# Tuning a nanobody against an HPt domain-containing protein

The site on this HPt domain-containing protein poses a mixed chemical problem. Its helices present a patch of nonpolar side chains amid many glutamates and a few arginines. A binder must cover the greasy surface while leaving those charges with partners or with water.

Target sequence: MLTHEFEIRKSSVEMERNMTLSECYEEMGADLHEVLRRLKTEERIGKFLKLILKDTNYESLCKALEEKNYEQAFTYIHNLKGLAMNLGLTPLLVPAQELCEELRDGEPERELKPLLDEVAAAYQKVLGIVERLD

Starting nanobody (VHH): QVQLAETGGGLVQPGGARTLSCAASESKRIFDSMGWYRQAPGKPRELVAEITIMGSTKYGDSLKGRFTISRDNAANTVNLQMNNLAPEDTALYYCNARRIRAGESYDYWGQGTQVTVSS

Modelled complex:
């Protein structure tokens, strides 16, 4: 069994770097057409999508939760949710919205780990795909 | 356990209007899409309207632009405004919510609310 994401080498290294925007959205499980209506062009979408690689809200969210600073955690998850909404990243948006609602009123009413795990998995998947966008 | 509660059904006169509402029992549970289906006696269940978390809508072909769906993501509710109702709109209307996790789709259904358009 593979213990880590195992990349099976395709035909070449350039193929890994030549992922189209359409292929990225398909692999993420998101709908590019919804985003085109909002952002108008693939060029603009691609530029904004690459900014995710520099975003720090997820890291800040994790730190705030470790410190049990739920007010700050809400701010960071709210920002991450907004990013997902603007870029049509539905697989991230849905779990981010759930965590956002759990933190909206301060101390959470249920265990956060399952919610955070879903956000983390979706976020890491998005990062891995965006890194391959040409 | 997710339960969907429909309200707003009942008897209505031809040409009338009615709003159906649906709320999830776990208001913090967020769905990829929510919508309405209907089933008249002896007919298959058919799509009435669907709205995604992004706000994109899809309507069944037979509605002729008479229905409007809307959604409140934070309240986890979906509403269906039905205008110019006719006897062919008589059906049991079901709330649907769809959740996608790890590439798998999970559908949740309400018990249905009856809309009857009297002749």
């Amino acid at each position: 069994m593979l213990t880590h994401e195992f990349e099976i080498r395709k035909s070449s290294v350039e193929m890994e770097r030549n992922m189209t925007l359409s292929e990225c959205y398909e692999e993420m499980g998101a709908d590019l057409h919804e985003v085109l209506r909002r952002l108008k062009t693939e060029e603009r979408i691609g530029k904004f999508l690459k900014l995710i690689l520099k975003d720090t809200n997820y890291e800040s969210l994790c730190k705030a939760l470790e410190e049990k600073n739920y007010e700050q955690a809400f701010t960071y998850i709210h920002n991450l949710k907004g990013l997902a909404m603007n870029l049509g990243l539905t697989p991230l948006l849905v779990p981010a919205q759930e965590l956002c609602e759990e933190l909206r009123d301060g101390e959470p009413e249920r265990e956060l780990k399952p919610l955070l795990d879903e956000v983390a998995a979706a976020y890491q998947k998005v990062l891995g795909i965006v890194e391959r966008l040409d | 356990q997710v339960q969907l509660a429909e309200t707003g059904g009942g008897l209505v006169q031809p040409g009338g209007a009615r709003t159906l509402s649906c709320a999830a029992s776990e208001s913090k549970r967020i769905f990829d899409s929510m919508g309405w289906y209907r089933q008249a006696p002896g007919k298959p269940r058919e799509l009435v309207a669907e709205i995604t978390i992004m706000g994109s809508t899809k309507y069944g072909d037979s509605l002729k632009g008479r229905f409007t769906i809307s959604r409140d993501n934070a309240a986890n509710t979906v509403n269906l405004q039905m205008n110019n109702l006719a006897p062919e709109d008589t059906a049991l209307y079901y709330c649907n919510a769809r959740r996608i996790r790890a590439g798998e789709s999970y559908d949740y259904w309400g018990q249905g609310t009856q809309v009857t358009v009297s002749s």

All structures and binding effects described here come from computation, not from measurement. Numbering is sequential along each chain, with no antibody scheme applied. Target residues are labelled as such, and all others belong to the nanobody.

At the start, I30 in CDR1 and I53 and M54 in CDR2 cover the nonpolar patch. K28, R99 and R101 pair with target glutamates, while T52 and S56 supply hydrogen bonds. Each round modifies the current lead, the best design so far, and is judged against it.

## Round 1: M54Y

M54 in CDR2, which rests against target E34, M85 and G88, becomes tyrosine. Computed binding goes down sharply. The model finds no reliable bound arrangement, so there are no contacts to explain the loss.

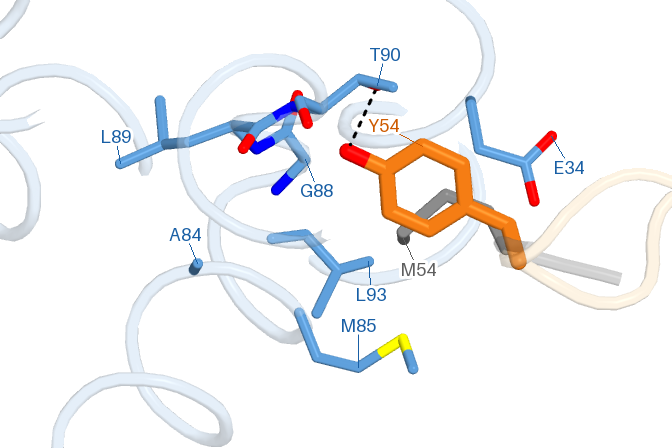
M54Y is shown near target E34, M85 and G88, with the old side chain gray, the new one orange and target residues blue. Throughout, dashed lines are the polar contacts of just the one model drawn; the text counts only contacts that most of the models share.

## Round 2: D32P and R101F

D32 in CDR1 only grazes target T90 and V94, while R101 in CDR3 forms salt bridges with target E98 and E118. Replacing both is predicted to destabilize the complex greatly. No dependable pose emerges. Lost charge pairing or proline's constraint on the backbone could be responsible.

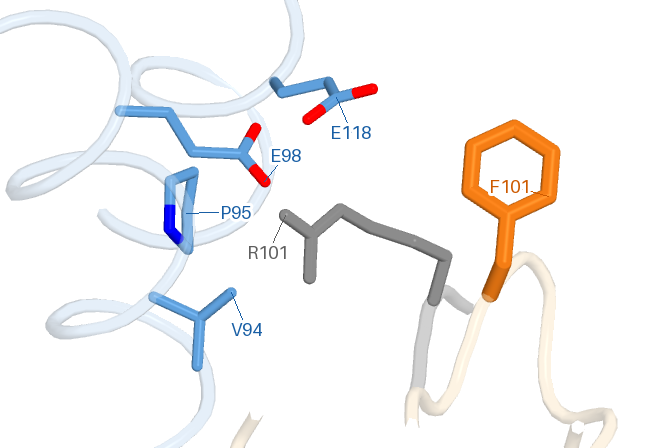
R101F appears beside target V94, P95, E98 and E118.

## Round 3: K28H and R99M

K28 in CDR1 lies against target E101 and E102 and pairs with target E102 and E109. R99 in CDR3 bridges to target E98 and E118. The two substitutions are expected to hurt badly, and the variant's placement is uncertain. Removing two positive charges from an acidic interface is a plausible cause.

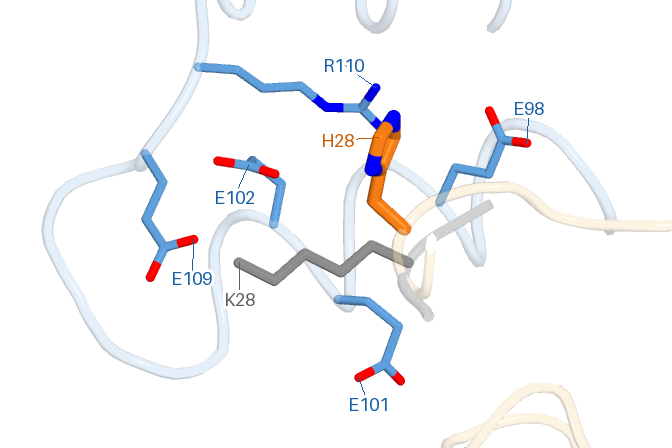
K28H is overlaid on the earlier design's pose near target E101, E102 and E109.

## Round 4: M54F

Phenylalanine replaces the methionine that touches target E34, M85 and G88. The variant is predicted to bind far more weakly, with no trustworthy geometry. In this background, a rigid ring may be harder to accommodate than flexible methionine.

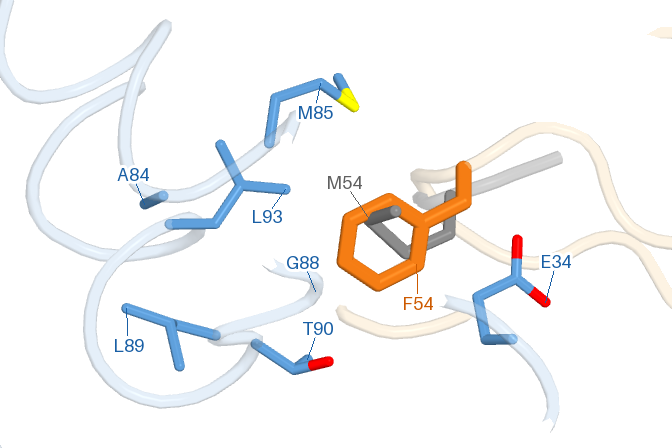
M54F is drawn with target E34, M85, G88 and L93.

## Round 5: D32K

This substitution reverses the charge of D32, at the fringe of target T90 and V94. Computed binding goes up, and the variant becomes the current lead.

K32 itself still makes little contact. The M54 backbone gains a hydrogen bond to target R38, while I53 loses target V94 and R99 loses its bridge to target E118. The benefit may be longer-range electrostatics, since lysine suits a glutamate-rich surface better than aspartate does.

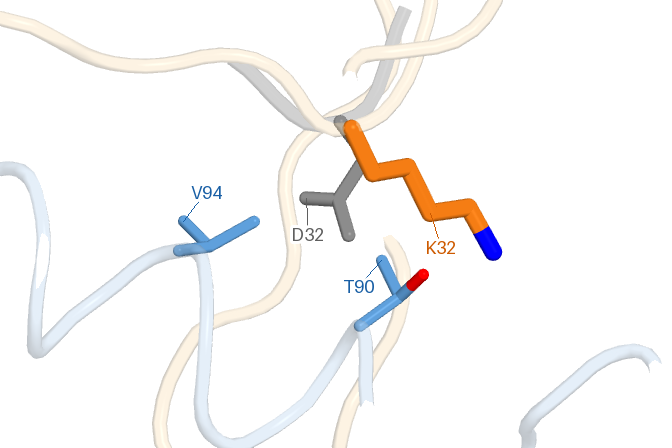
D32K is shown with target T90 and V94.

## Round 6: F31N and R101W

F31 in CDR1 brushes target V94, and R101 now lies against target E118 in a salt bridge. Changing both is predicted to destabilize the complex severely. Without a credible pose the cause stays open: F31 may support its loop, or tryptophan may be too bulky at position 101.

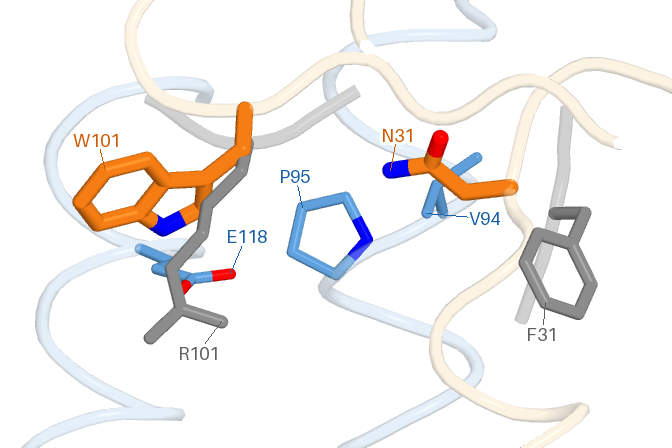
R101W and F31N are laid onto the earlier design's pose beside target V94, P95 and E118.

## Round 7: I30L and M54Y

I30 sits against target V94, Q97 and E98, with a backbone hydrogen bond to the last. M54 contacts target E34, R38, M85 and G88. Computed binding falls steeply with this pair. The complex cannot be modelled with confidence, and neither substitution can be singled out.

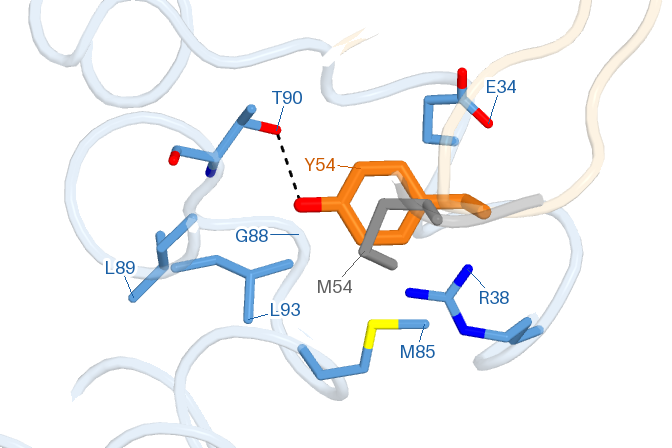
M54Y appears among target E34, R38, M85 and G88.

## Round 8: K32D and I100L

K32, skimming target T90 and V94, returns to aspartate, and I100 in CDR3, resting on target T90 and P91, becomes leucine. The combination is expected to hurt.

L100 holds no steady contact and M54 no longer leans on target R38, although I53 regains target V94 and R99 its bridge to target E118. Both the restored negative charge and the altered branching at position 100 may contribute.

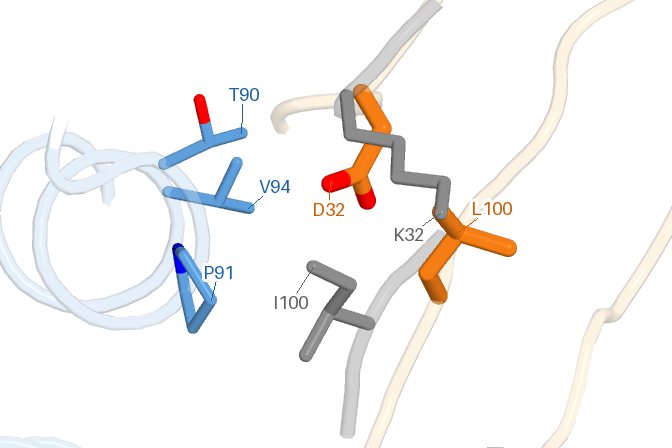
I100L and K32D are drawn with target T90, P91 and V94.

## Round 9: M54Y

Tyrosine is now the only change to the K32 lead, where M54 touches target E34, R38, M85 and G88 and its backbone hydrogen-bonds to target R38. The variant is predicted to bind much more weakly.

Y54 reaches target T90 and L93 and hydrogen-bonds to the former, but gives up target R38. R29 gains a salt bridge to target E98, and S56 loses its packing against target E34. These mixed changes do not readily explain so large a drop.

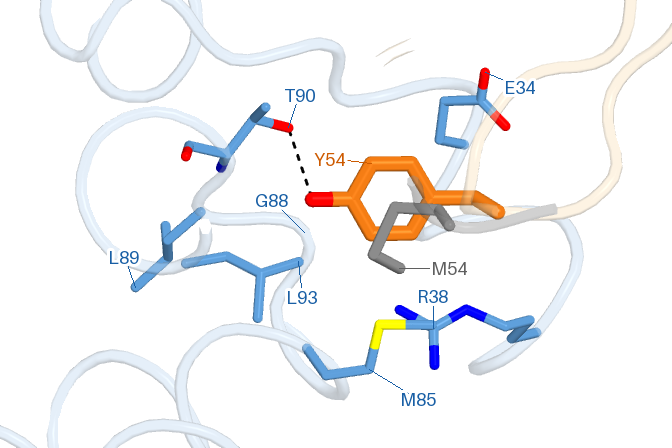
M54Y is shown with target R38, M85, T90 and L93.

## Round 10: S56E

S56 in CDR2 touches and hydrogen-bonds to target E34. With glutamate there, computed binding goes down. E56 forms a salt bridge with target R37 but also sits close to target E34, and that repulsion probably outweighs the new pairing.

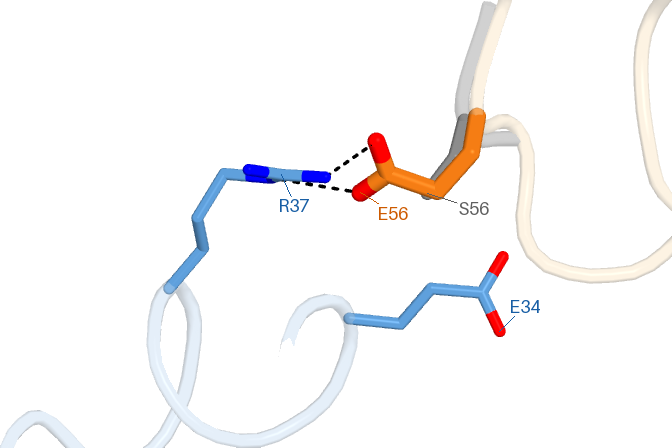
S56E appears beside target E34 and R37.

## Round 11: S56N

The same serine, partner to target E34, becomes neutral asparagine. This is predicted to destabilize the complex. N56 hydrogen-bonds to both target E34 and R37, yet M54 loses its contacts with target R38. A larger side chain may shift the loop at a neighbor's expense.

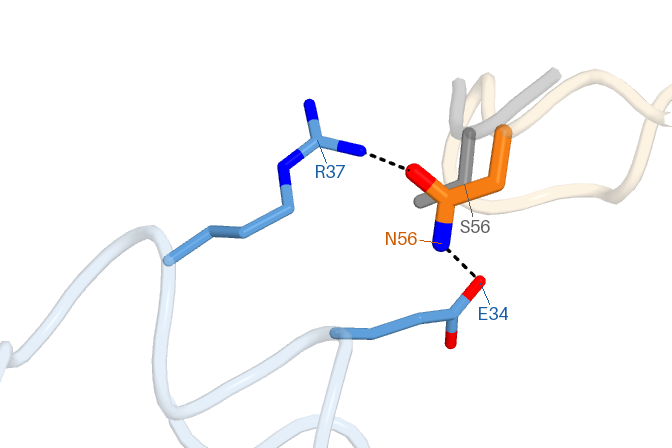
S56N is drawn with target E34 and R37.

## Round 12: I30V and R101T

Two side chains shrink: I30, against target V94, Q97 and E98, and R101, paired with target E118. The variant is predicted to bind far more tightly and becomes the current lead, retaining K32.

V30 keeps the contacts of isoleucine, while T101 only grazes target P91 and E118. R29 gains a salt bridge to target E98, and R99 meets target V94 and bridges to target E118. M54 loses its backbone bond to target R38. The smaller residues may let nearby arginines settle in, though their separate contributions are unknown.

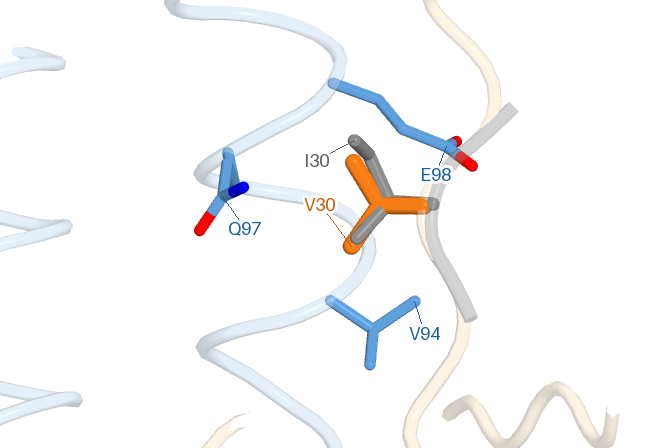
I30V is shown against target V94, Q97 and E98.

## Round 13: I53T and A102N

I53 in CDR2 leans on target L93, and A102 in CDR3 nestles against target A121 and A122. Making both polar is expected to hurt greatly. T53 and N102 keep only glancing contacts, and S56 loses a hydrogen bond to target R37. Weaker nonpolar packing is the likely reason.

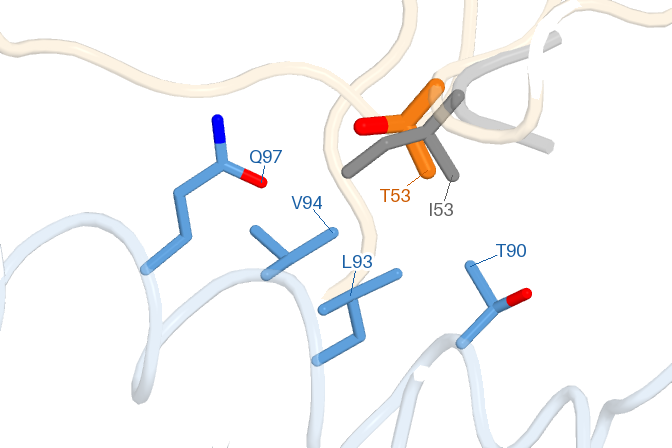
I53T appears near target T90, L93, V94 and Q97.

## Round 14: R29S and I53F

R29 in CDR1 pairs with target E98, though it lies near the like charge of target R110. I53 contacts target L93. Computed binding drops heavily when both change, and no reliable pose is found. The missing salt bridge or crowding by the ring could account for it.

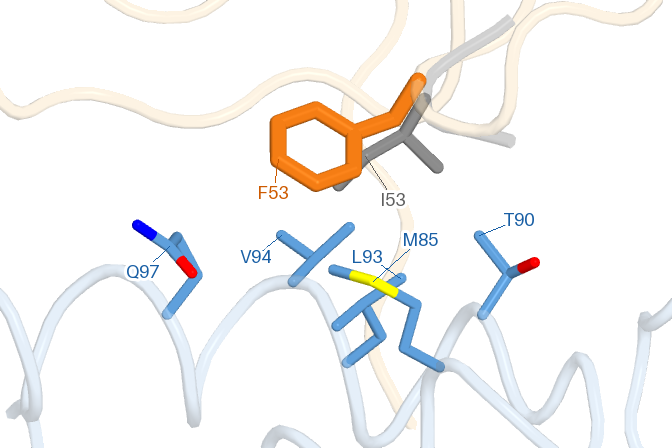
I53F is drawn with target M85, L93 and V94.

## Round 15: R99M

R99 lies against target V94 and bridges to target E98 and E118. Methionine, long but uncharged, is predicted to destabilize the complex strongly.

M99 has no lasting contact, and A102 slips off target A121. Gains elsewhere, including a hydrogen bond from T101 to target E118, do not compensate. As a lone substitution, this suggests that arginine's charge pairing anchors CDR3.

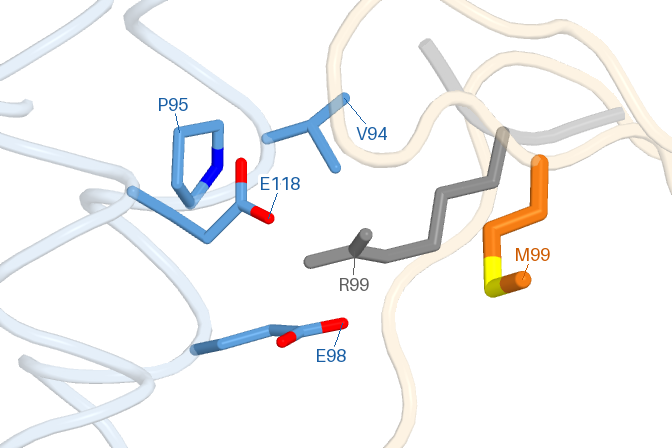
R99M is shown beside target V94, E98 and E118.

## Round 16: M54Y and I100T

In the current lead, M54 touches target E34, M85 and G88, and I100 rests on target P91. Together the substitutions are predicted to stabilize the complex, and both are kept.

Y54 adds packing against target R38 and L93, and hydrogen-bonds to the backbone of target G88 and T90 and to the latter's side chain. T100 makes only light contact, and S56 loses its packing against target E34. Tyrosine fares poorly in earlier rounds, so its fit here may depend on T100, on the inherited V30 and T101, or on all three.

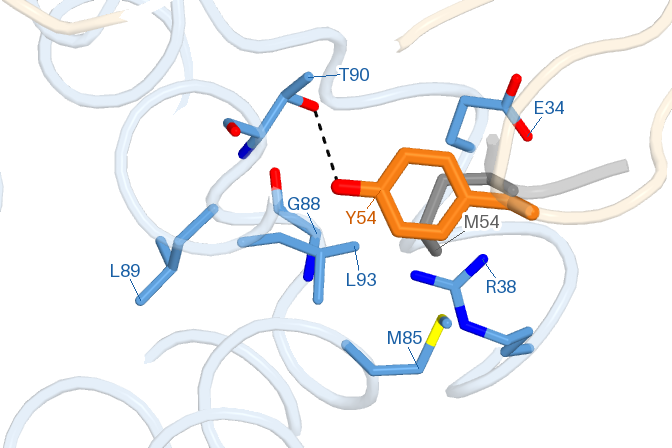
M54Y appears among target E34, R38, M85, G88, T90 and L93.

## The final design: I30V, D32K, M54Y, I100T and R101T

The round 16 design is the best overall and is predicted to bind far more tightly than the start, with a confidently modelled interface.

Final sequence: QVQLAETGGGLVQPGGARTLSCAASESKRVFKSMGWYRQAPGKPRELVAEITIYGSTKYGDSLKGRFTISRDNAANTVNLQMNNLAPEDTALYYCNARRTTAGESYDYWGQGTQVTVSS

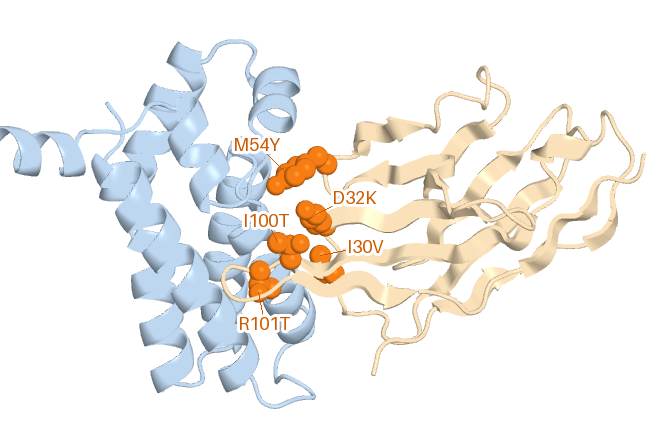
The whole final complex is shown with the target pale blue, the nanobody pale orange and side chains that differ from the start as orange spheres.

## What this target wants from a binder

The predictions favor positive charge facing the glutamates. The clearest cases are R99, paired with target E98 and E118, and lysine over aspartate at position 32. K28 and R29 add salt bridges, though neither is tested alone.

On the nonpolar surfaces, the favored design uses compact hydrophobic side chains: V30 on target V94, I53 on target L93, and A102 on target A121 and A122. Beside target E34, T52 and a small, neutral S56 provide hydrogen bonds. Tyrosine at position 54 packs and hydrogen-bonds around target M85, G88 and T90, but is favored only in the design that also carries V30, T100 and T101. Otherwise methionine is the safer choice.

The predictions argue against removing the charge at position 99 or enlarging residue 56. With less certainty, because these changes come in pairs, they also disfavor aromatic rings at 53 and 101 and polar residues at 53 and 102.